Student: The target is a cytosolic fatty-acid binding domain protein from Diploscapter pachys: MSPIDQFLGKWQLETHDNFENYMKELDVGIITRKGALASMALKPTLEISQKGDKYEFASKSTFKNSAIQFHLGEEFDEVALDGRNVKTKIVLEGDKLVQTQAHTKEGEKDTVLTRWVEGGNKLILIWKCGSVQSTWTFTKI

The starting binder is a nanobody: EVQLVESGGGLVQAGGSLRLSCVASGILTDDQIMAWYRQPPGNERDWVATIVGKIRLDADSVKGRFTVSRDNAKNTLYLQMNSLEPEDTATYYCWDFFGKIWGQGTLVTVSS

Co-folded model of the target and the binder:
Amino acid sequence: MSPIDQFLGKWQLETHDNFENYMKELDVGIITRKGALASMALKPTLEISQKGDKYEFASKSTFKNSAIQFHLGEEFDEVALDGRNVKTKIVLEGDKLVQTQAHTKEGEKDTVLTRWVEGGNKLILIWKCGSVQSTWTFTKI
Amino acid sequence: EVQLVESGGGLVQAGGSLRLSCVASGILTDDQIMAWYRQPPGNERDWVATIVGKIRLDADSVKGRFTVSRDNAKNTLYLQMNSLEPEDTATYYCWDFFGKIWGQGTLVTVSS
Repeated sequence: MSPIDQFLGKWQLETHDNFENYMKELDVGIITRKGALASMALKPTLEISQKGDKYEFASKSTFKNSAIQFHLGEEFDEVALDGRNVKTKIVLEGDKLVQTQAHTKEGEKDTVLTRWVEGGNKLILIWKCGSVQSTWTFTKI
Repeated sequence: EVQLVESGGGLVQAGGSLRLSCVASGILTDDQIMAWYRQPPGNERDWVATIVGKIRLDADSVKGRFTVSRDNAKNTLYLQMNSLEPEDTATYYCWDFFGKIWGQGTLVTVSS
């Protein structure tokens, strides 16, 4: 069984911390930050699925719906949640999915999203920008 | 088109209370993200409180003193302000996040 199989399925956001400071580090304005936080209180969902050798992350929230499709280890273009146009690569490092987002515009910052599963039913997501981290915890549904 | 009209502002002594109302011209539902912001004289608008469904979020500076609420039957958003301080002096605005619509504001002046 591949380590990535534990990620497949539907996940619902249960808790989050420090995400406003993560958004501030990325220069997101106050009105957008407060709207995003309010939308997170409605417990958005993430569906992770596999179609052949491609994977899909489909996020649904009142703030933003998005889907990305990718092969592990291959760079692709992504519009990050905060609005940056980034070059993204997602790799499996042990039991963790590591998503690197490299900026494409002068003055913007790079970010790293790290995901892992605990006990088969909890998905942890760490958002990192420089020294600022935010933790999201999802529950399998 | 939804319009938002705030009322209930005025002059109040420190320690006092006011209740602000924001009446929407359209139907309010629990899915809307509604908020109060305030703009102190000479300063930028700052966030006060948000309501979505039954969930309330509020700024640390007003926590325990201000309560946001909504009455969908009356298409009205409220802000109950207790234990007012001079630093609460500002024009208070109602905001509809998805509609991208501000009200015209209501002035609250808190005297020492």

Where do they meet?

Tutor: At a largely nonpolar helical patch, target I30 through L42, and neighboring loop residues T62 and F63. Numbering is sequential, not an antibody scheme. Binder Y37, W95, F97 and W102 surround target I31, while binder I33, V52 and L57 cover target A38. All structures and binding changes here are computed, not measured, reflecting how a structure predictor rates each interface.

Student: What does L57N do in CDR2?

Tutor: It is predicted to bind far more weakly. Leucine rests against target A38, whereas asparagine leaves the binder without a reliable placement. A polar amide probably suits that nonpolar spot poorly.

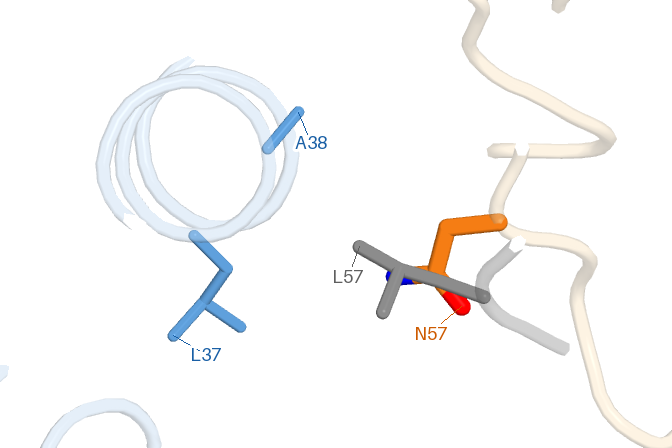
L57N near target L37 and A38, with the old side chain gray, the new one orange and target residues blue. Throughout, dashed lines are the polar contacts of just the one model drawn; the text counts only contacts that most of the models share.

Student: And I33M/V55's neighbors unchanged, with the mutations I33M/I55V/F98N?

Tutor: That comes out ahead in the prediction and becomes the working design. In CDR1, I33 touches only target A38, while the longer, flexible methionine also reaches G35, S39 and F63. V55 adds target L42 to A41, and position 98 trades target T62 for a glancing contact with F63. Methionine's reach may explain the gain, but no mutation is isolated.

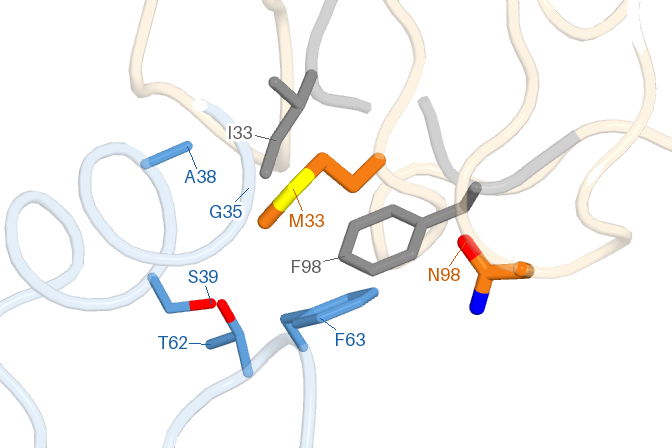
I33M/F98N with target G35, A38, S39, T62 and F63.

Student: How about M33I/V55L/N98E?

Tutor: Predicted binding is much weaker. Methionine's broad contact is given up and a charge is introduced near target F63, but the complex is too uncertain to show which mutation matters.

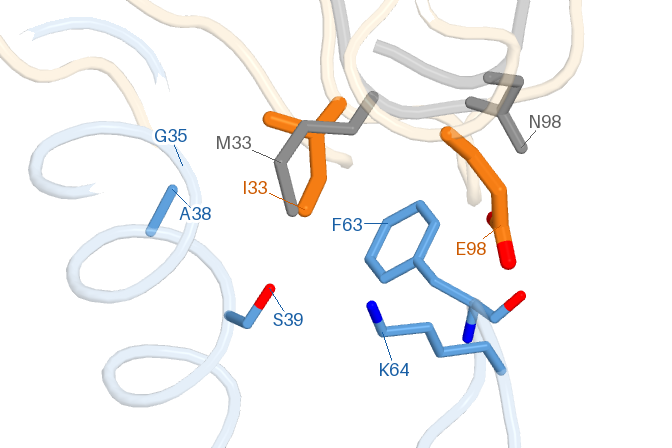
M33I/N98E with target G35, A38, S39 and F63.

Student: N98Y alone?

Tutor: It comes out behind in the prediction. Asparagine grazes target F63, and tyrosine finds no lasting contact despite its size. So small a difference hardly explains the loss.

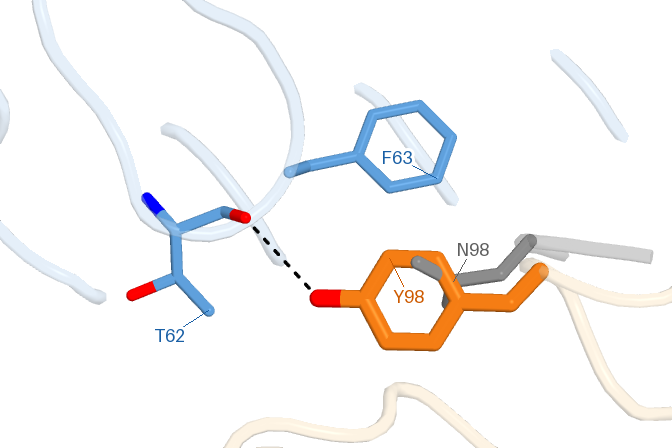
N98Y beside target T62 and F63.

Student: What about L57W/F97A/N98I?

Tutor: This design falls far behind in the prediction, with no dependable pose. Alanine removes the ring lying on target I31 and G35, and tryptophan may crowd target A38 and A41, where leucine fits.

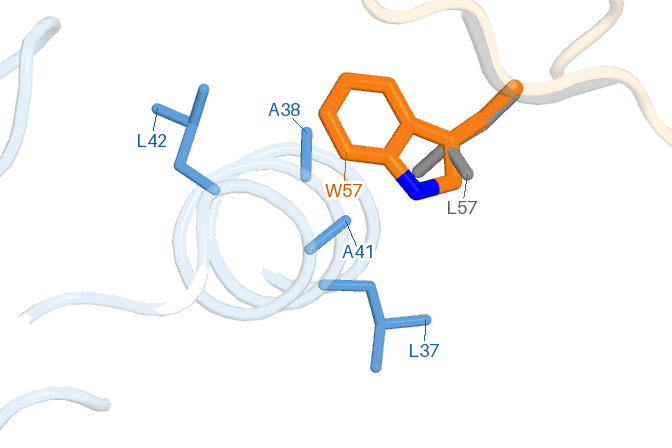
L57W overlaid on the earlier pose, near target A38 and A41.

Student: M33I/V52I/V55L?

Tutor: Expect much weaker binding. Both valines touch target L42 in the working design, and the new contacts are unresolved. All three replacements are hydrophobic, which suggests that shape matters too.

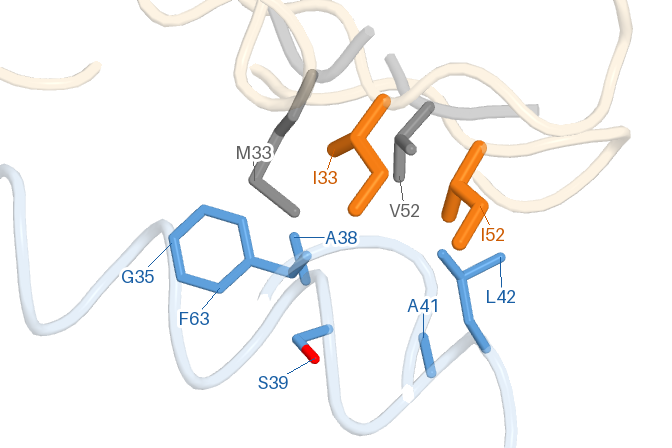
M33I/V52I with target A38, L42 and F63.

Student: How does D31Y/W95F/F97W fare?

Tutor: It is predicted to bind far more weakly, and its position is uncertain. CDR3's W95 and F97 both press on target I31, so resizing them may spoil that fit. Binder D31, which skims the target loop, also changes.

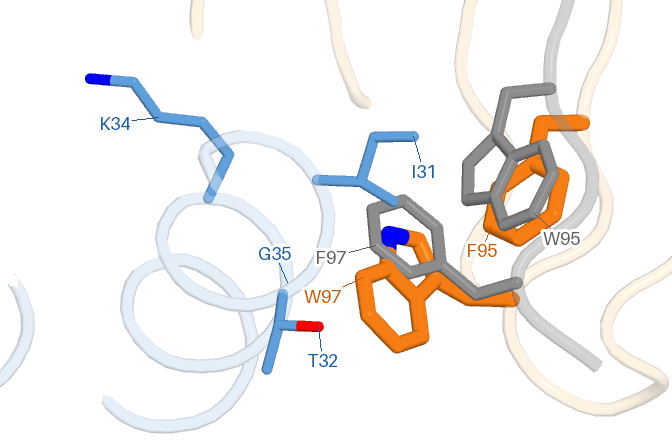
W95F/F97W around target I31 and G35.

Student: And V52I/V55S/F97Q?

Tutor: The prediction puts it far behind, without a settled complex. Polar side chains replace those covering target A41 and L42, and I31 and G35, plausibly costing hydrophobic packing at both places.

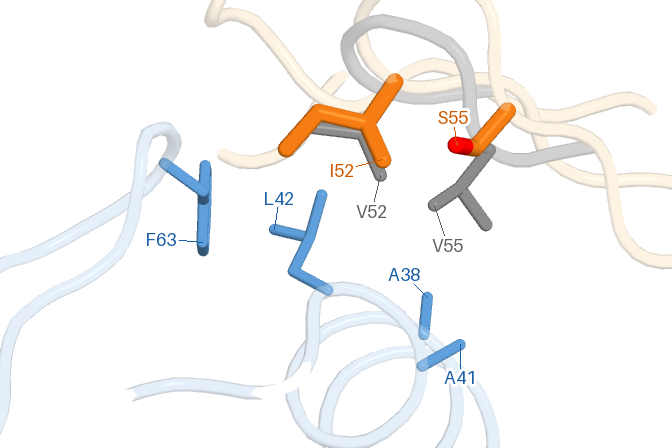
V52I/V55S overlaid on the earlier pose, near target A41, L42 and F63.

Student: What happens with D31H/V55L/L57Y?

Tutor: Binding is modelled as much weaker. V55 and L57 share target A41, and enlarging both might overfill that space, though there is no trustworthy structure to confirm it.

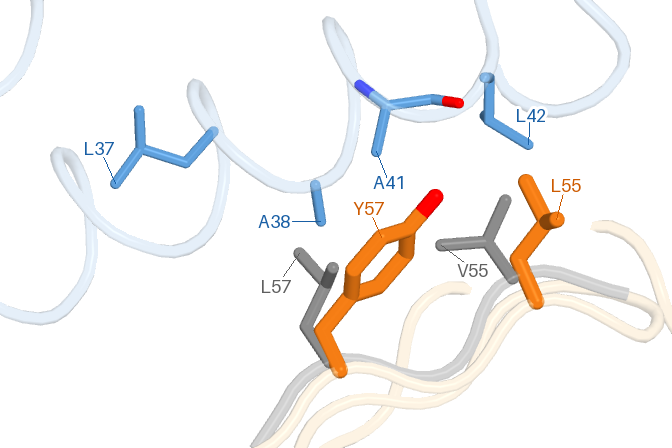
V55L/L57Y overlaid on the earlier pose, near target A38, A41 and L42.

Student: M33S/V55M/F97L?

Tutor: It lands far behind in the prediction and cannot be placed reliably. Serine lacks methionine's reach toward target S39 and F63, and leucine lacks the flat ring covering target G35. Either could contribute, as could V55M.

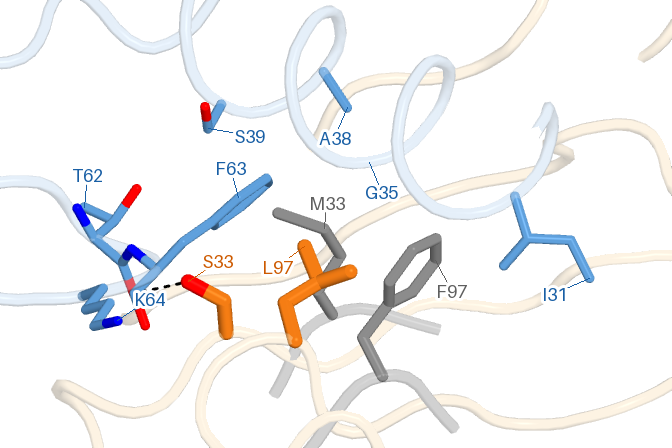
M33S/F97L with target I31, G35, S39 and F63.

Student: What does M33N do by itself?

Tutor: It is predicted to bind far more weakly. Methionine bridges the target's helix and F63, while asparagine yields no convincing pose. This single mutation suggests that position 33 needs length, nonpolar character or both.

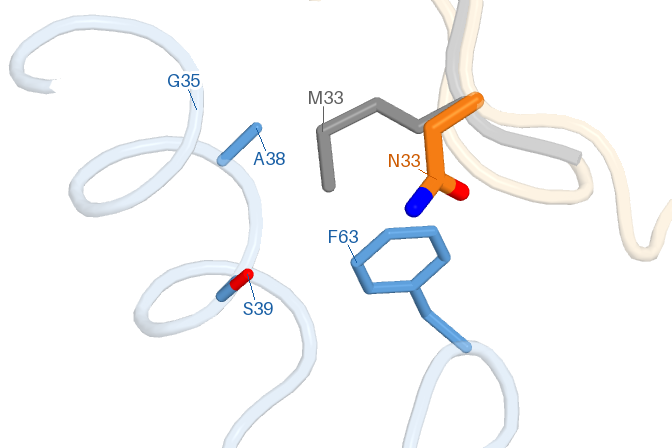
M33N overlaid on the earlier pose, with target G35, A38, S39 and F63.

Student: How about D31F/L57V/N98I?

Tutor: That comes out far behind in the prediction. Valine may be too short to cover target A38 and A41 as leucine does, but with three mutations and an uncertain pose, the cause stays open.

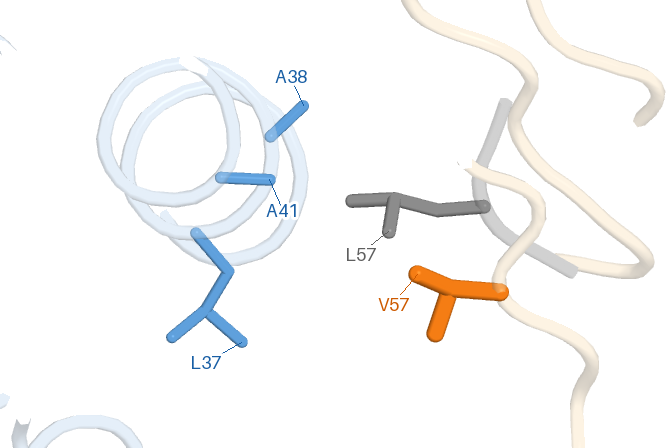
L57V near target L37, A38 and A41.

Student: And T50R/L57V/F97W?

Tutor: Much weaker binding is predicted, on a different surface. T50 only brushes target A38, whereas R50 hydrogen-bonds to target T100 and the backbone of K87. V57 now meets target K89, and W97 target G130 and S131. New hydrogen bonds need not mean a better design.

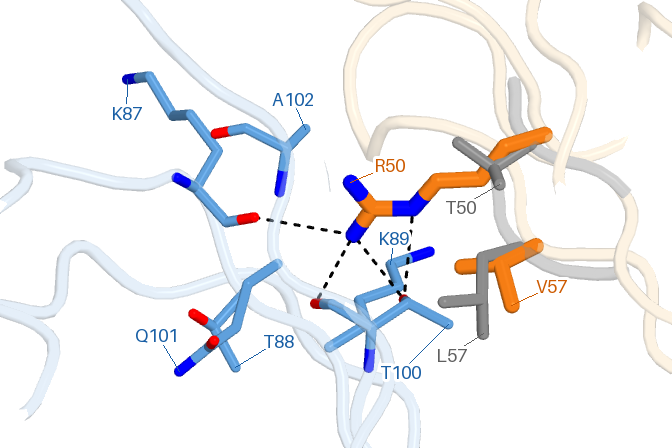
T50R/L57V with the old binder overlaid on the new pose, near target K87, K89 and T100.

Student: What about F97Y?

Tutor: It is predicted to bind more tightly and becomes the working design. Tyrosine keeps the ring contacts with target I31 and G35, adds F63, and hydrogen-bonds to the backbone of I31 and G35. Its hydroxyl apparently finds polar partners without sacrificing packing. Binder D31 and N98 also settle against target T62 and F63, respectively.

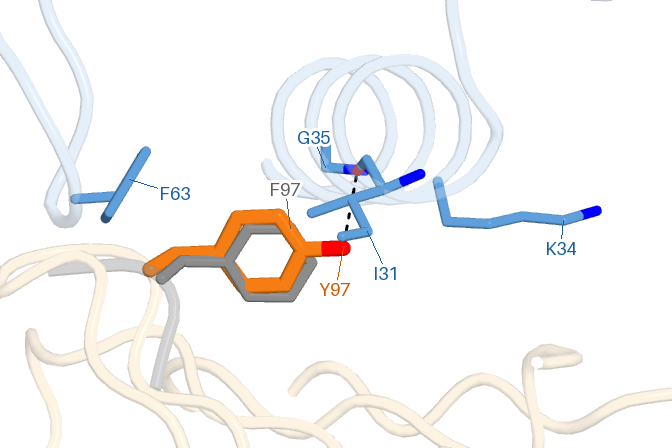
F97Y with target I31, K34, G35 and F63.

Student: D31S/Q32S/G53A?

Tutor: This comes out ahead in the prediction, and all three carry forward. A53's methyl reaches target T62, where glycine has no steady contact. S31 keeps aspartate's contact with T62, and position 32 makes no lasting contact either way. The methyl is a plausible contributor, but is not tested alone.

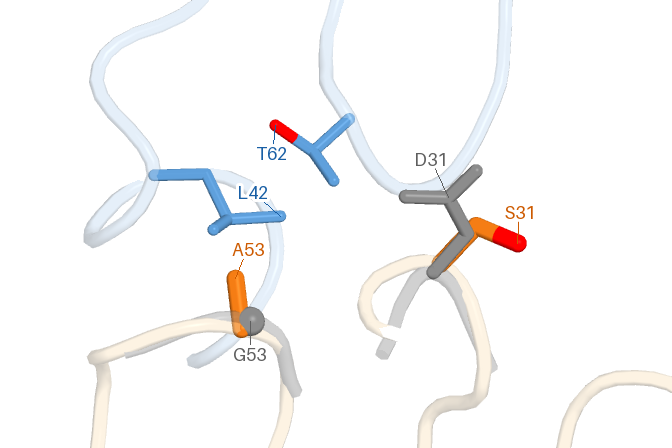
D31S/G53A near target L42 and T62.

Student: How does S31T/Y97P/N98Y do?

Tutor: It is predicted to bind far more weakly, with no clear placement. Proline cannot supply tyrosine's aromatic face or its hydrogen bonds to target I31 and G35, and may distort CDR3. The other mutations, beside target T62 and F63, may add to the loss.

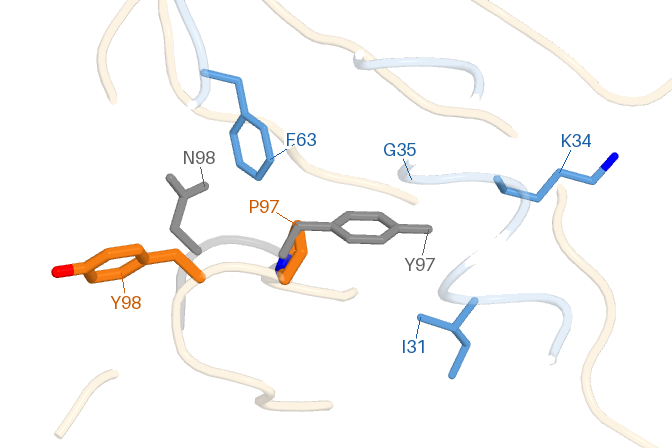
Y97P/N98Y overlaid on the earlier pose, with target I31, G35 and F63.

Student: Which design is best overall?

Tutor: The one carrying D31S/Q32S/I33M/G53A/I55V/F97Y/F98N, which has a confidently modelled interface and is predicted to bind far more tightly than the start: EVQLVESGGGLVQAGGSLRLSCVASGILTDSSMMAWYRQPPGNERDWVATIVAKVRLDADSVKGRFTVSRDNAKNTLYLQMNSLEPEDTATYYCWDYNGKIWGQGTLVTVSS

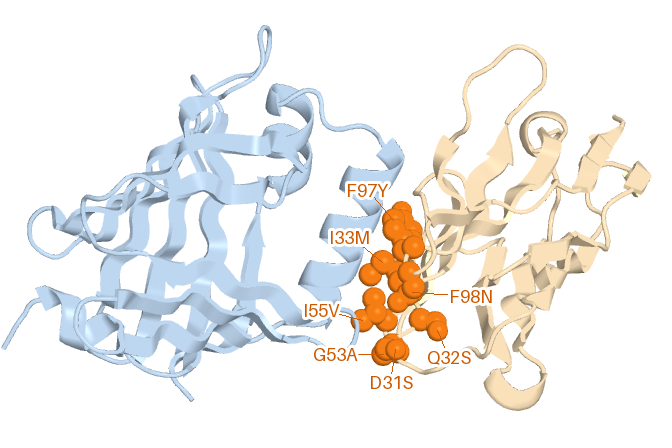
The final complex, with the target pale blue, the binder pale orange and side chains differing from the start as orange spheres.

Student: So what does this target want from a binder?

Tutor: The predictions favor a closely fitted, mostly nonpolar surface. Binder aromatics Y37, W95, Y97 and W102 enclose target I31, and binder W47 covers target I30 and K34. Single mutations support tyrosine at 97 for packing plus backbone hydrogen bonds, methionine at 33 to span helix and loop, and leucine at 57 against target A38.

With less direct evidence, they favor compact valines at 52 and 55 against target L42, and small residues at 31 and 53 beside target T62. At 98, asparagine is preferred to tyrosine. They disfavor short polar residues at 33 or 57, and combinations that remove the aromatic ring at 97 or enlarge the side chains at 52, 55 or 57.